Student: An exposed tyrosine sits at one end of this site on the C2 domain of human cytosolic phospholipase A2 zeta.

The target sequence is: EKRGPLWRHWRRETYPYYDLQVKVLRATNIRGTDLLSKADCYVQLWLPTASPSPAQTRIVANCSDPEWNETFHYQIHGAVKNVLELTLYDKDILGSDQLSLLLFDLRSLKCGQPHKHTF

The starting minibinder is: EEVESGGRPLRIIATARPAVPSPGQRRRVMRIYKAAVYRRLRRPEELSPEEIEEFYRALRALDQ

The predicted pose of the binder on its target:
């Protein structure tokens, strides 16, 4: 079923690199794991095609509507599939409980345009 | 007063701008990308045959 090589992919006139800025704004209506206290929330970010390890926001303690407004920077290659993984955690004394895992495919971005996204 | 149903709304802003990386920055990006591709190829059941072929083709092109 192969139509032959797509040798146009080998053109060296294009440098498909981008500086990616991800600003983690806020979450709302977060319920902690204990009914008597609110969550101590943070967001872990991992972009496996641009970073060998995850990064995270600061922890916003005892809050159902945390605001981080933290910015993360990546250098990406636009020709590969880049999927940003965002994980919401509730911090406990002995560890963290995962509240949700969210995936964001960067192909939805338009170059130069800020893209506000709500999960 | 607005009802937010389902999930836990997380809001972000993402912006990608064209870059002209230095040779060192390009090498780092390519090393990280190659590692991520090889990691995914160890679990090929999560990839279509077309995705696998595209990863190998891209790796060969970047080594030239």
């Amino acid at each position: 079923e192969k139509r032959g090589p797509l040798w146009r992919h080998w053109r060296r006139e294009t440098y498909p690199y981008y500086d990616l800025q991800v600003k983690v704004l806020r979450a709302t209506n977060i319920r902690g794991t204990d009914l008597l206290s609110k969550a101590d929330c943070y967001v872990q970010l991992w972009l496996p095609t641009a970073s060998p390890s995850p990064a995270q926001t600061r922890i916003v303690a005892n809050c159902s509507d945390p605001e981080w407004n933290e910015t993360f920077h990546y250098q990406i290659h636009g020709a590969v599939k880049n999927v940003l993984e965002l994980t919401l955690y509730d911090k406990d004394i002995l560890g963290s409980d995962q509240l949700s895992l969210l995936l964001f495919d960067l192909r939805s971005l338009k170059c130069g345009q800020p893209h506000k996204h709500t999960f | 007063e607005e009802v937010e149903s389902g999930g836990r709304p997380l809001r972000i802003i993402a912006t990608a701008r064209p870059a002209v990386p230095s040779p060192g920055q390009r090498r780092r990006v390519m090393r990280i990308y190659k590692a991520a591709v090889y990691r995914r190829l160890r679990r090929p059941e999560e990839l279509s045959p077309e995705e696998i072929e595209e990863f190998y083709r891209a790796l060969r092109a970047l080594d030239q």

How do they fit together?

Tutor: That tyrosine, target Y17, meets a binder loop and the first helix. Binder residues 9 to 18 form a strand that pairs with target backbone on both sides. All structures and outcomes here are computed from models of the complex, not measured.

Student: What does R to S at position 17 of the binder do?

Tutor: It is predicted to be harmless, without being an improvement, so arginine stays. This strand position hydrogen-bonds to target D19 through its backbone, which serine does too.

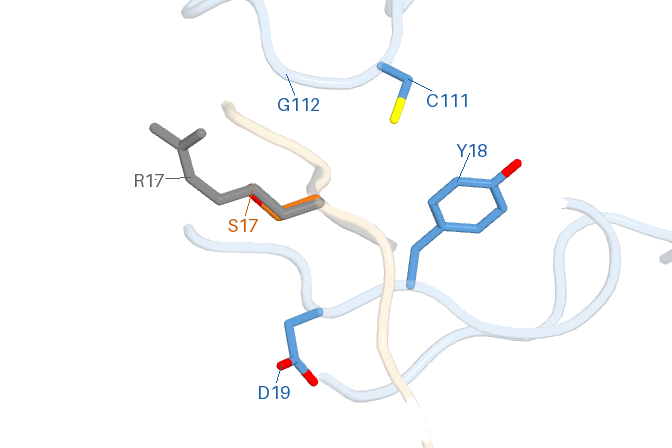
R to S at position 17, with the old side chain gray, the new one orange, and target Y18, D19, C111 and G112 blue. Each close-up shows one of several predicted models, with close polar atoms joined by dashes; only those that persist from model to model count as bonds in the text.

Student: And P to A at position 9 with P to L at position 21?

Tutor: That mutant comes out ahead in the prediction and becomes the best design so far. In the strand, alanine loses proline's backbone bond to target T28. In the loop, leucine keeps target Y17 and also reaches Q75. Binder Q25 lets go of target Q75, and binder L10 of target V43. Leucine's longer reach may help, but this pair alone cannot assign the credit.

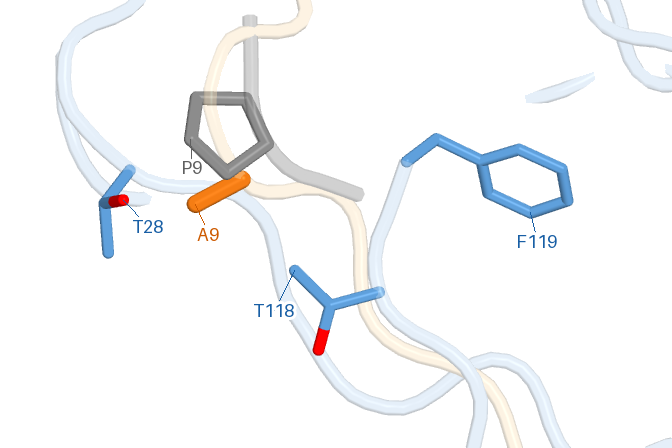
P to A at position 9, with target T28, T118 and F119.

Student: What about R to E at position 11?

Tutor: The predicted effect is neutral. Glutamate keeps the strand's backbone bonds to target L25 and R26 and adds salt bridges to R26 and K116. Exposed charge pairs may barely repay the cost of shedding water. Arginine remains.

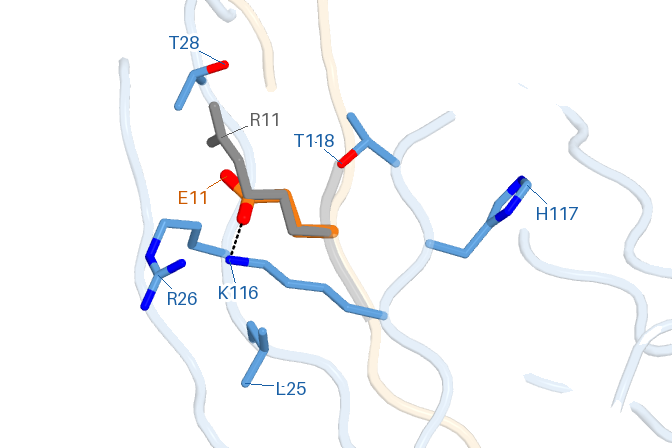
R to E at position 11, with target L25, R26, K116 and T118.

Student: How does V to N at position 20 fare?

Tutor: It comes out level in the prediction, so valine is kept. This loop residue only grazes target Y15, and asparagine finds no lasting partner, so there seems little to lose.

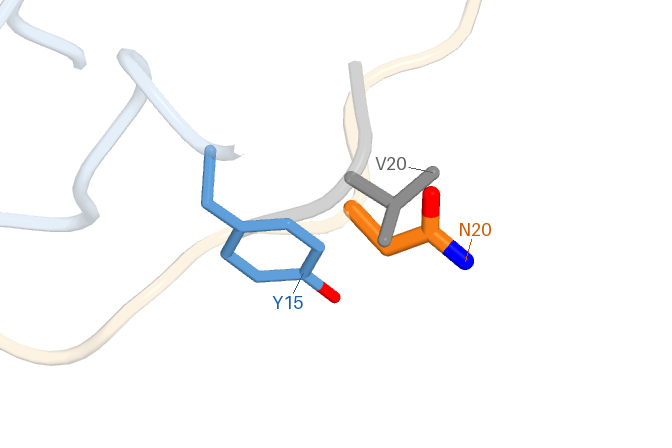
V to N at position 20, with target Y15.

Student: And E to N at position 4?

Tutor: No real change is predicted. Neither residue settles against the target from this loop near the binder's N terminus.

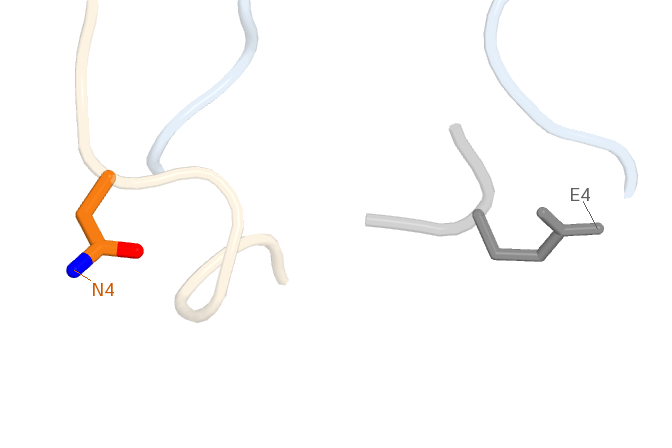
E to N at position 4, with the old binder overlaid on the new pose and no target residue near enough to draw.

Student: What about E to F at position 4?

Tutor: The predicted effect is again neutral, and glutamate stays. Even a large aromatic ring finds no stable contact here. Farther away, binder I32 picks up target P52, without evident benefit.

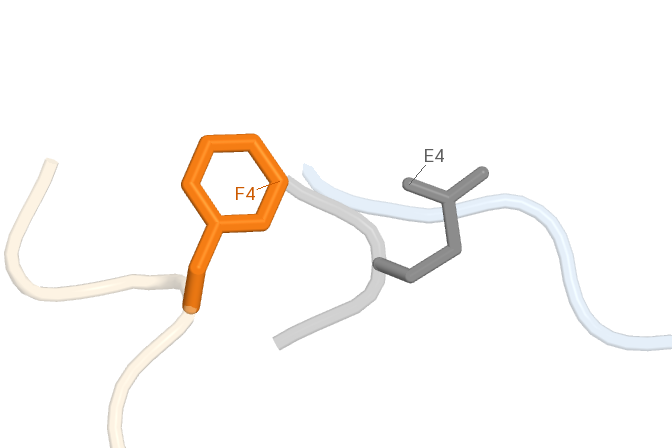
E to F at position 4, with the old binder overlaid on the new pose and no target residue in range.

Student: What happens with Y to A at position 33?

Tutor: It is predicted to be helpful, and is carried forward. From the first helix, tyrosine rests against target T49 and V80. Alanine keeps only V80, but binder V29 now reaches target I76 and H77. Removing the bulky ring plausibly lets the helix settle closer.

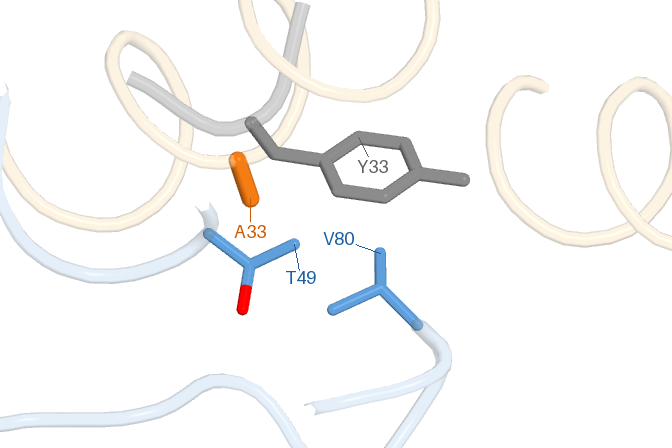
Y to A at position 33, with target T49 and V80.

Student: And the reversal, A to P at position 9?

Tutor: It ties with the best design so far in the prediction, so alanine stays. In this background, both residues make the backbone bond to target T28. That suggests the earlier paired gain owes more to binder L21.

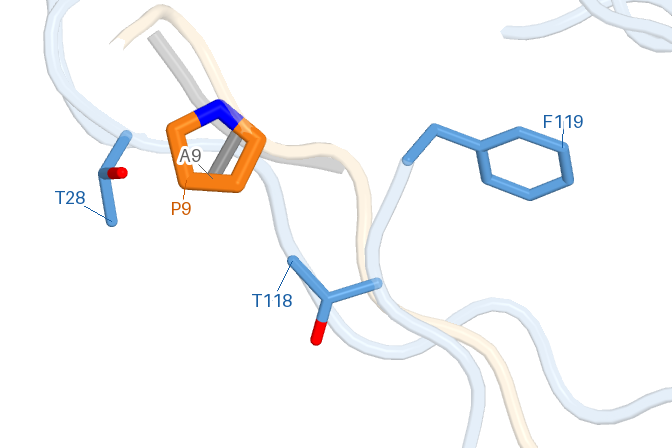
A to P at position 9, with target T28, T118 and F119.

Student: What does R to E at position 8 do?

Tutor: The substitution is predicted to be harmless, but is not adopted. Either side chain lies against target I30 from this loop, probably using its carbon stem. Glutamate adds a hydrogen bond to target S100 with no apparent payoff.

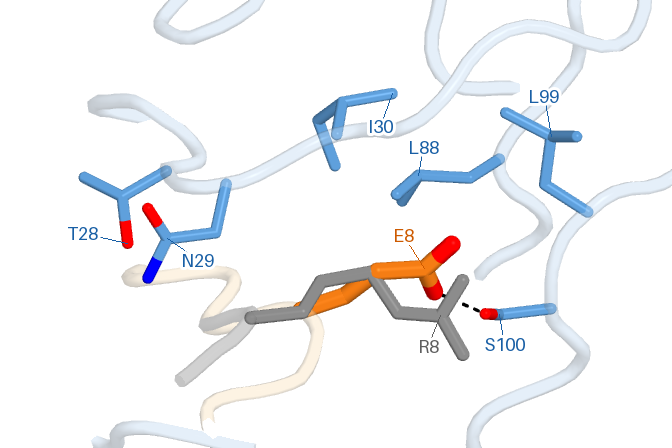
R to E at position 8, with target I30, L99 and S100.

Student: How about A to L at position 19?

Tutor: The prediction puts it neither ahead nor behind, leaving alanine in this loop. Leucine keeps the backbone bond to target Y17 but trades packing on it for target Q75. Meanwhile, binder L21 loses Q75 and binder V29 loses target I76, so the added bulk seems merely to redistribute contacts.

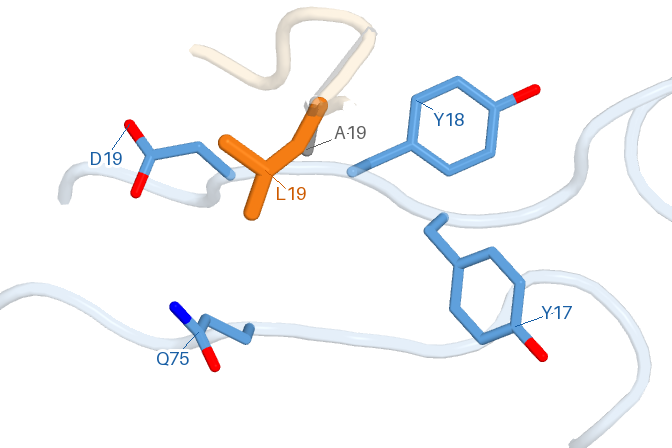
A to L at position 19, with target Y17, Y18, D19 and Q75.

Student: And I to R at position 13?

Tutor: Its predicted effect is neutral, and isoleucine is retained. The strand's backbone bond to target K23 survives, but arginine leaves target L25 and K116 for G112 and P114, hydrogen-bonding to the G112 backbone. It also brings positive charge near K23. Binder L10 switches its backbone partner from target F119 to H117. Gains and losses may cancel.

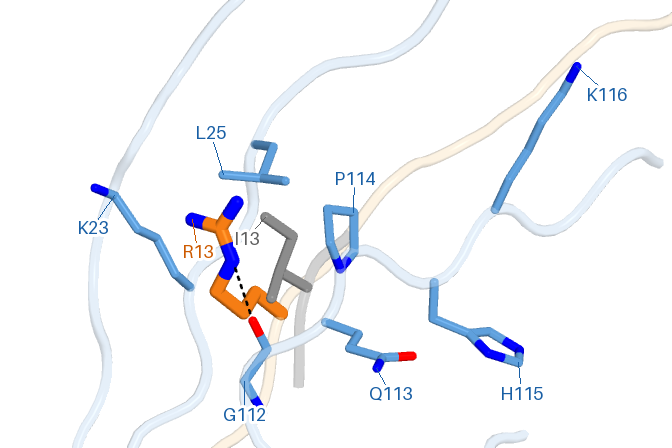
I to R at position 13, with target K23, L25, G112, P114 and K116.

Student: What about I to F at position 12 with L to M at position 21?

Tutor: Together they come out level in the prediction, and neither is kept. Phenylalanine retains target L86 and exchanges V24 and F119 for L102, F104 and H115. Its backbone bond moves from target H117 to H115, while that of binder L10 moves from target F119 to H117, as though the pairing slides to accommodate the ring. Methionine covers target Y17 and Q75 as leucine does, though a backbone bond to target Y15 goes.

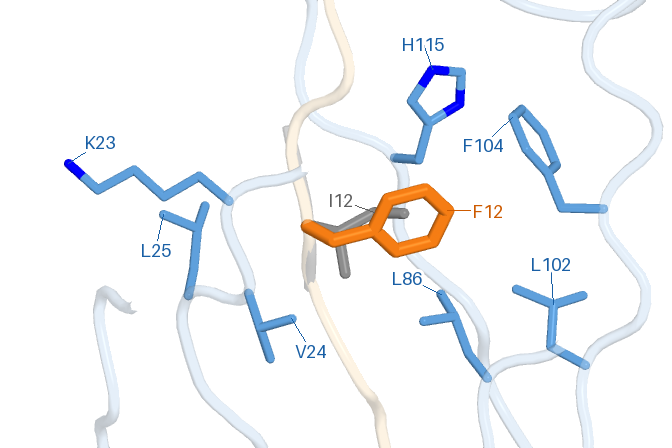
I to F at position 12, with target V24, L86, L102, F104 and H115.

Student: How does A to S at position 19 compare?

Tutor: It is predicted to be harmless and no more, so alanine stays. Serine is small enough to preserve the packing on target Y17, Y18 and D19. It adds a hydrogen bond to D19 and a backbone bond to target Y15; the contacts don't explain why these bring no gain.

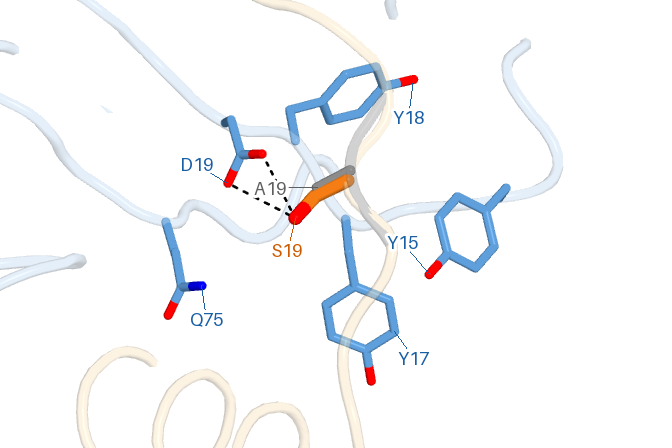
A to S at position 19, with target Y15, Y17, Y18 and D19.

Student: And R to K at position 28?

Tutor: The prediction hardly moves, and arginine is kept. It only brushes target A50 and P52 from the first helix, while lysine carries the same charge and makes no persistent contact.

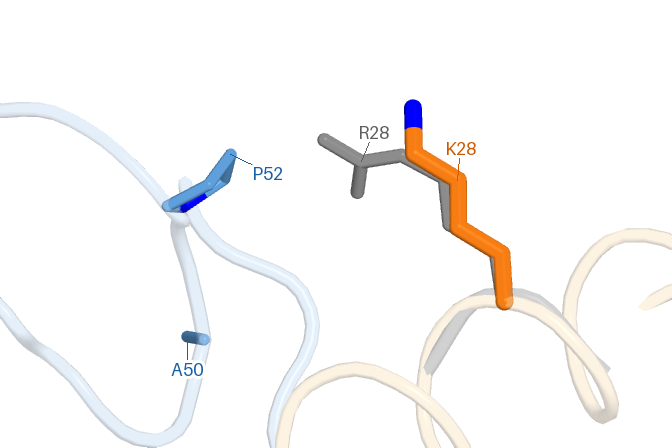
R to K at position 28, with target A50 and P52.

Student: What does M to R at position 30 do?

Tutor: The predicted effect is positive, making this mutant the best design so far. Methionine, on the first helix, scarcely reaches target Y17 and H77. Arginine hydrogen-bonds to Y17, so the gain may come from a long side chain whose polar tip can engage the tyrosine.

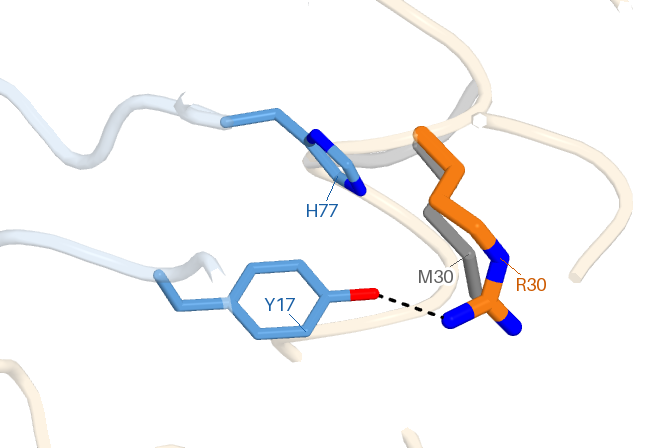
M to R at position 30, with target Y17 and H77.

Student: How about T to V at position 15?

Tutor: It draws level in the prediction, so threonine remains. Valine has a similar branched shape that suits a strand, and keeps the backbone bond to target Q21 and the contact with P114. Also touching target G112 and Q113 brings no evident advantage.

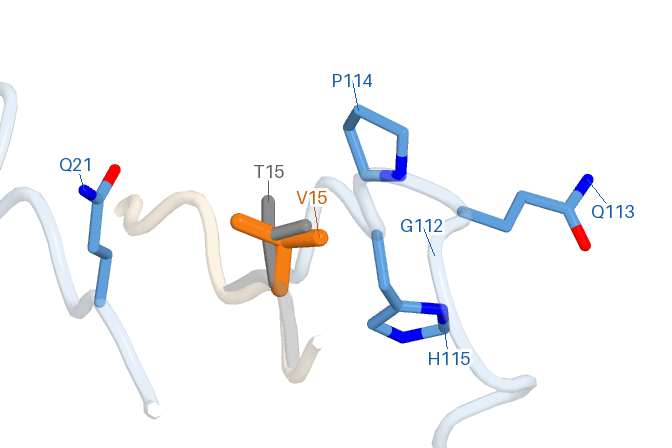
T to V at position 15, with target Q21, G112, Q113 and P114.

Student: And R to E at position 8 with R to V at position 26?

Tutor: The pair is predicted to be harmless, but is not carried forward. Glutamate holds on to target I30 while losing arginine's hydrogen bond to the target L99 backbone. In the helix, valine leans on target Y17 as arginine does, suggesting that this contact needs no charge.

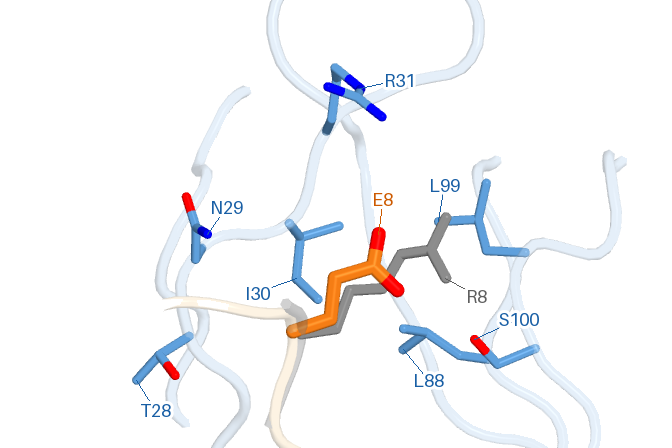
R to E at position 8, with target N29, I30, R31 and L99.

Student: Which design is best overall?

Tutor: It combines P to A at position 9, P to L at position 21, M to R at position 30 and Y to A at position 33. It comes out far ahead of the start in the prediction, with a confidently modelled interface.

Its sequence is: EEVESGGRALRIIATARPAVLSPGQRRRVRRIAKAAVYRRLRRPEELSPEEIEEFYRALRALDQ

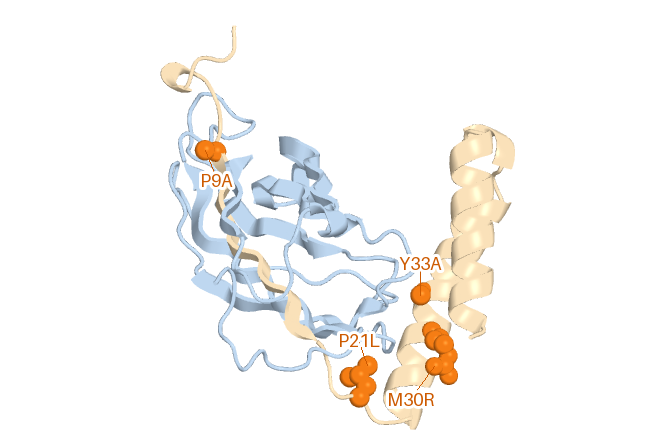
The whole complex, with the target pale blue, the binder pale orange and side chains that differ from the start as orange spheres.

Student: So what does this target want from a binder?

Tutor: The predictions favor a long strand, binder positions 9 to 19 counting the adjoining loop residue, whose backbone pairs with the target between Y17 and T28 on one side and between G112 and F119 on the other. Hydrophobic binder residues L10, I12 and A14 meet target L102, F119, V24 and L109.

Around target Y17, they favor a hydrophobic side chain at binder position 21 that also reaches target Q75, and a long hydrogen-bond donor at 30. A small residue suffices at 19. Position 33 does better small, with binder V29 lying against target Q75, I76 and H77. From the second helix, binder A58 and L62 cover target V80, and binder E54 forms a salt bridge with target R107.

The models argue against a bulky ring at 33 and, less directly, proline at 21. They also give no reason to chase extra polar bonds at 8, 11 or 19, or to rework the peripheral positions 4, 20 and 28, where the substitutions tried leave predicted binding about the same.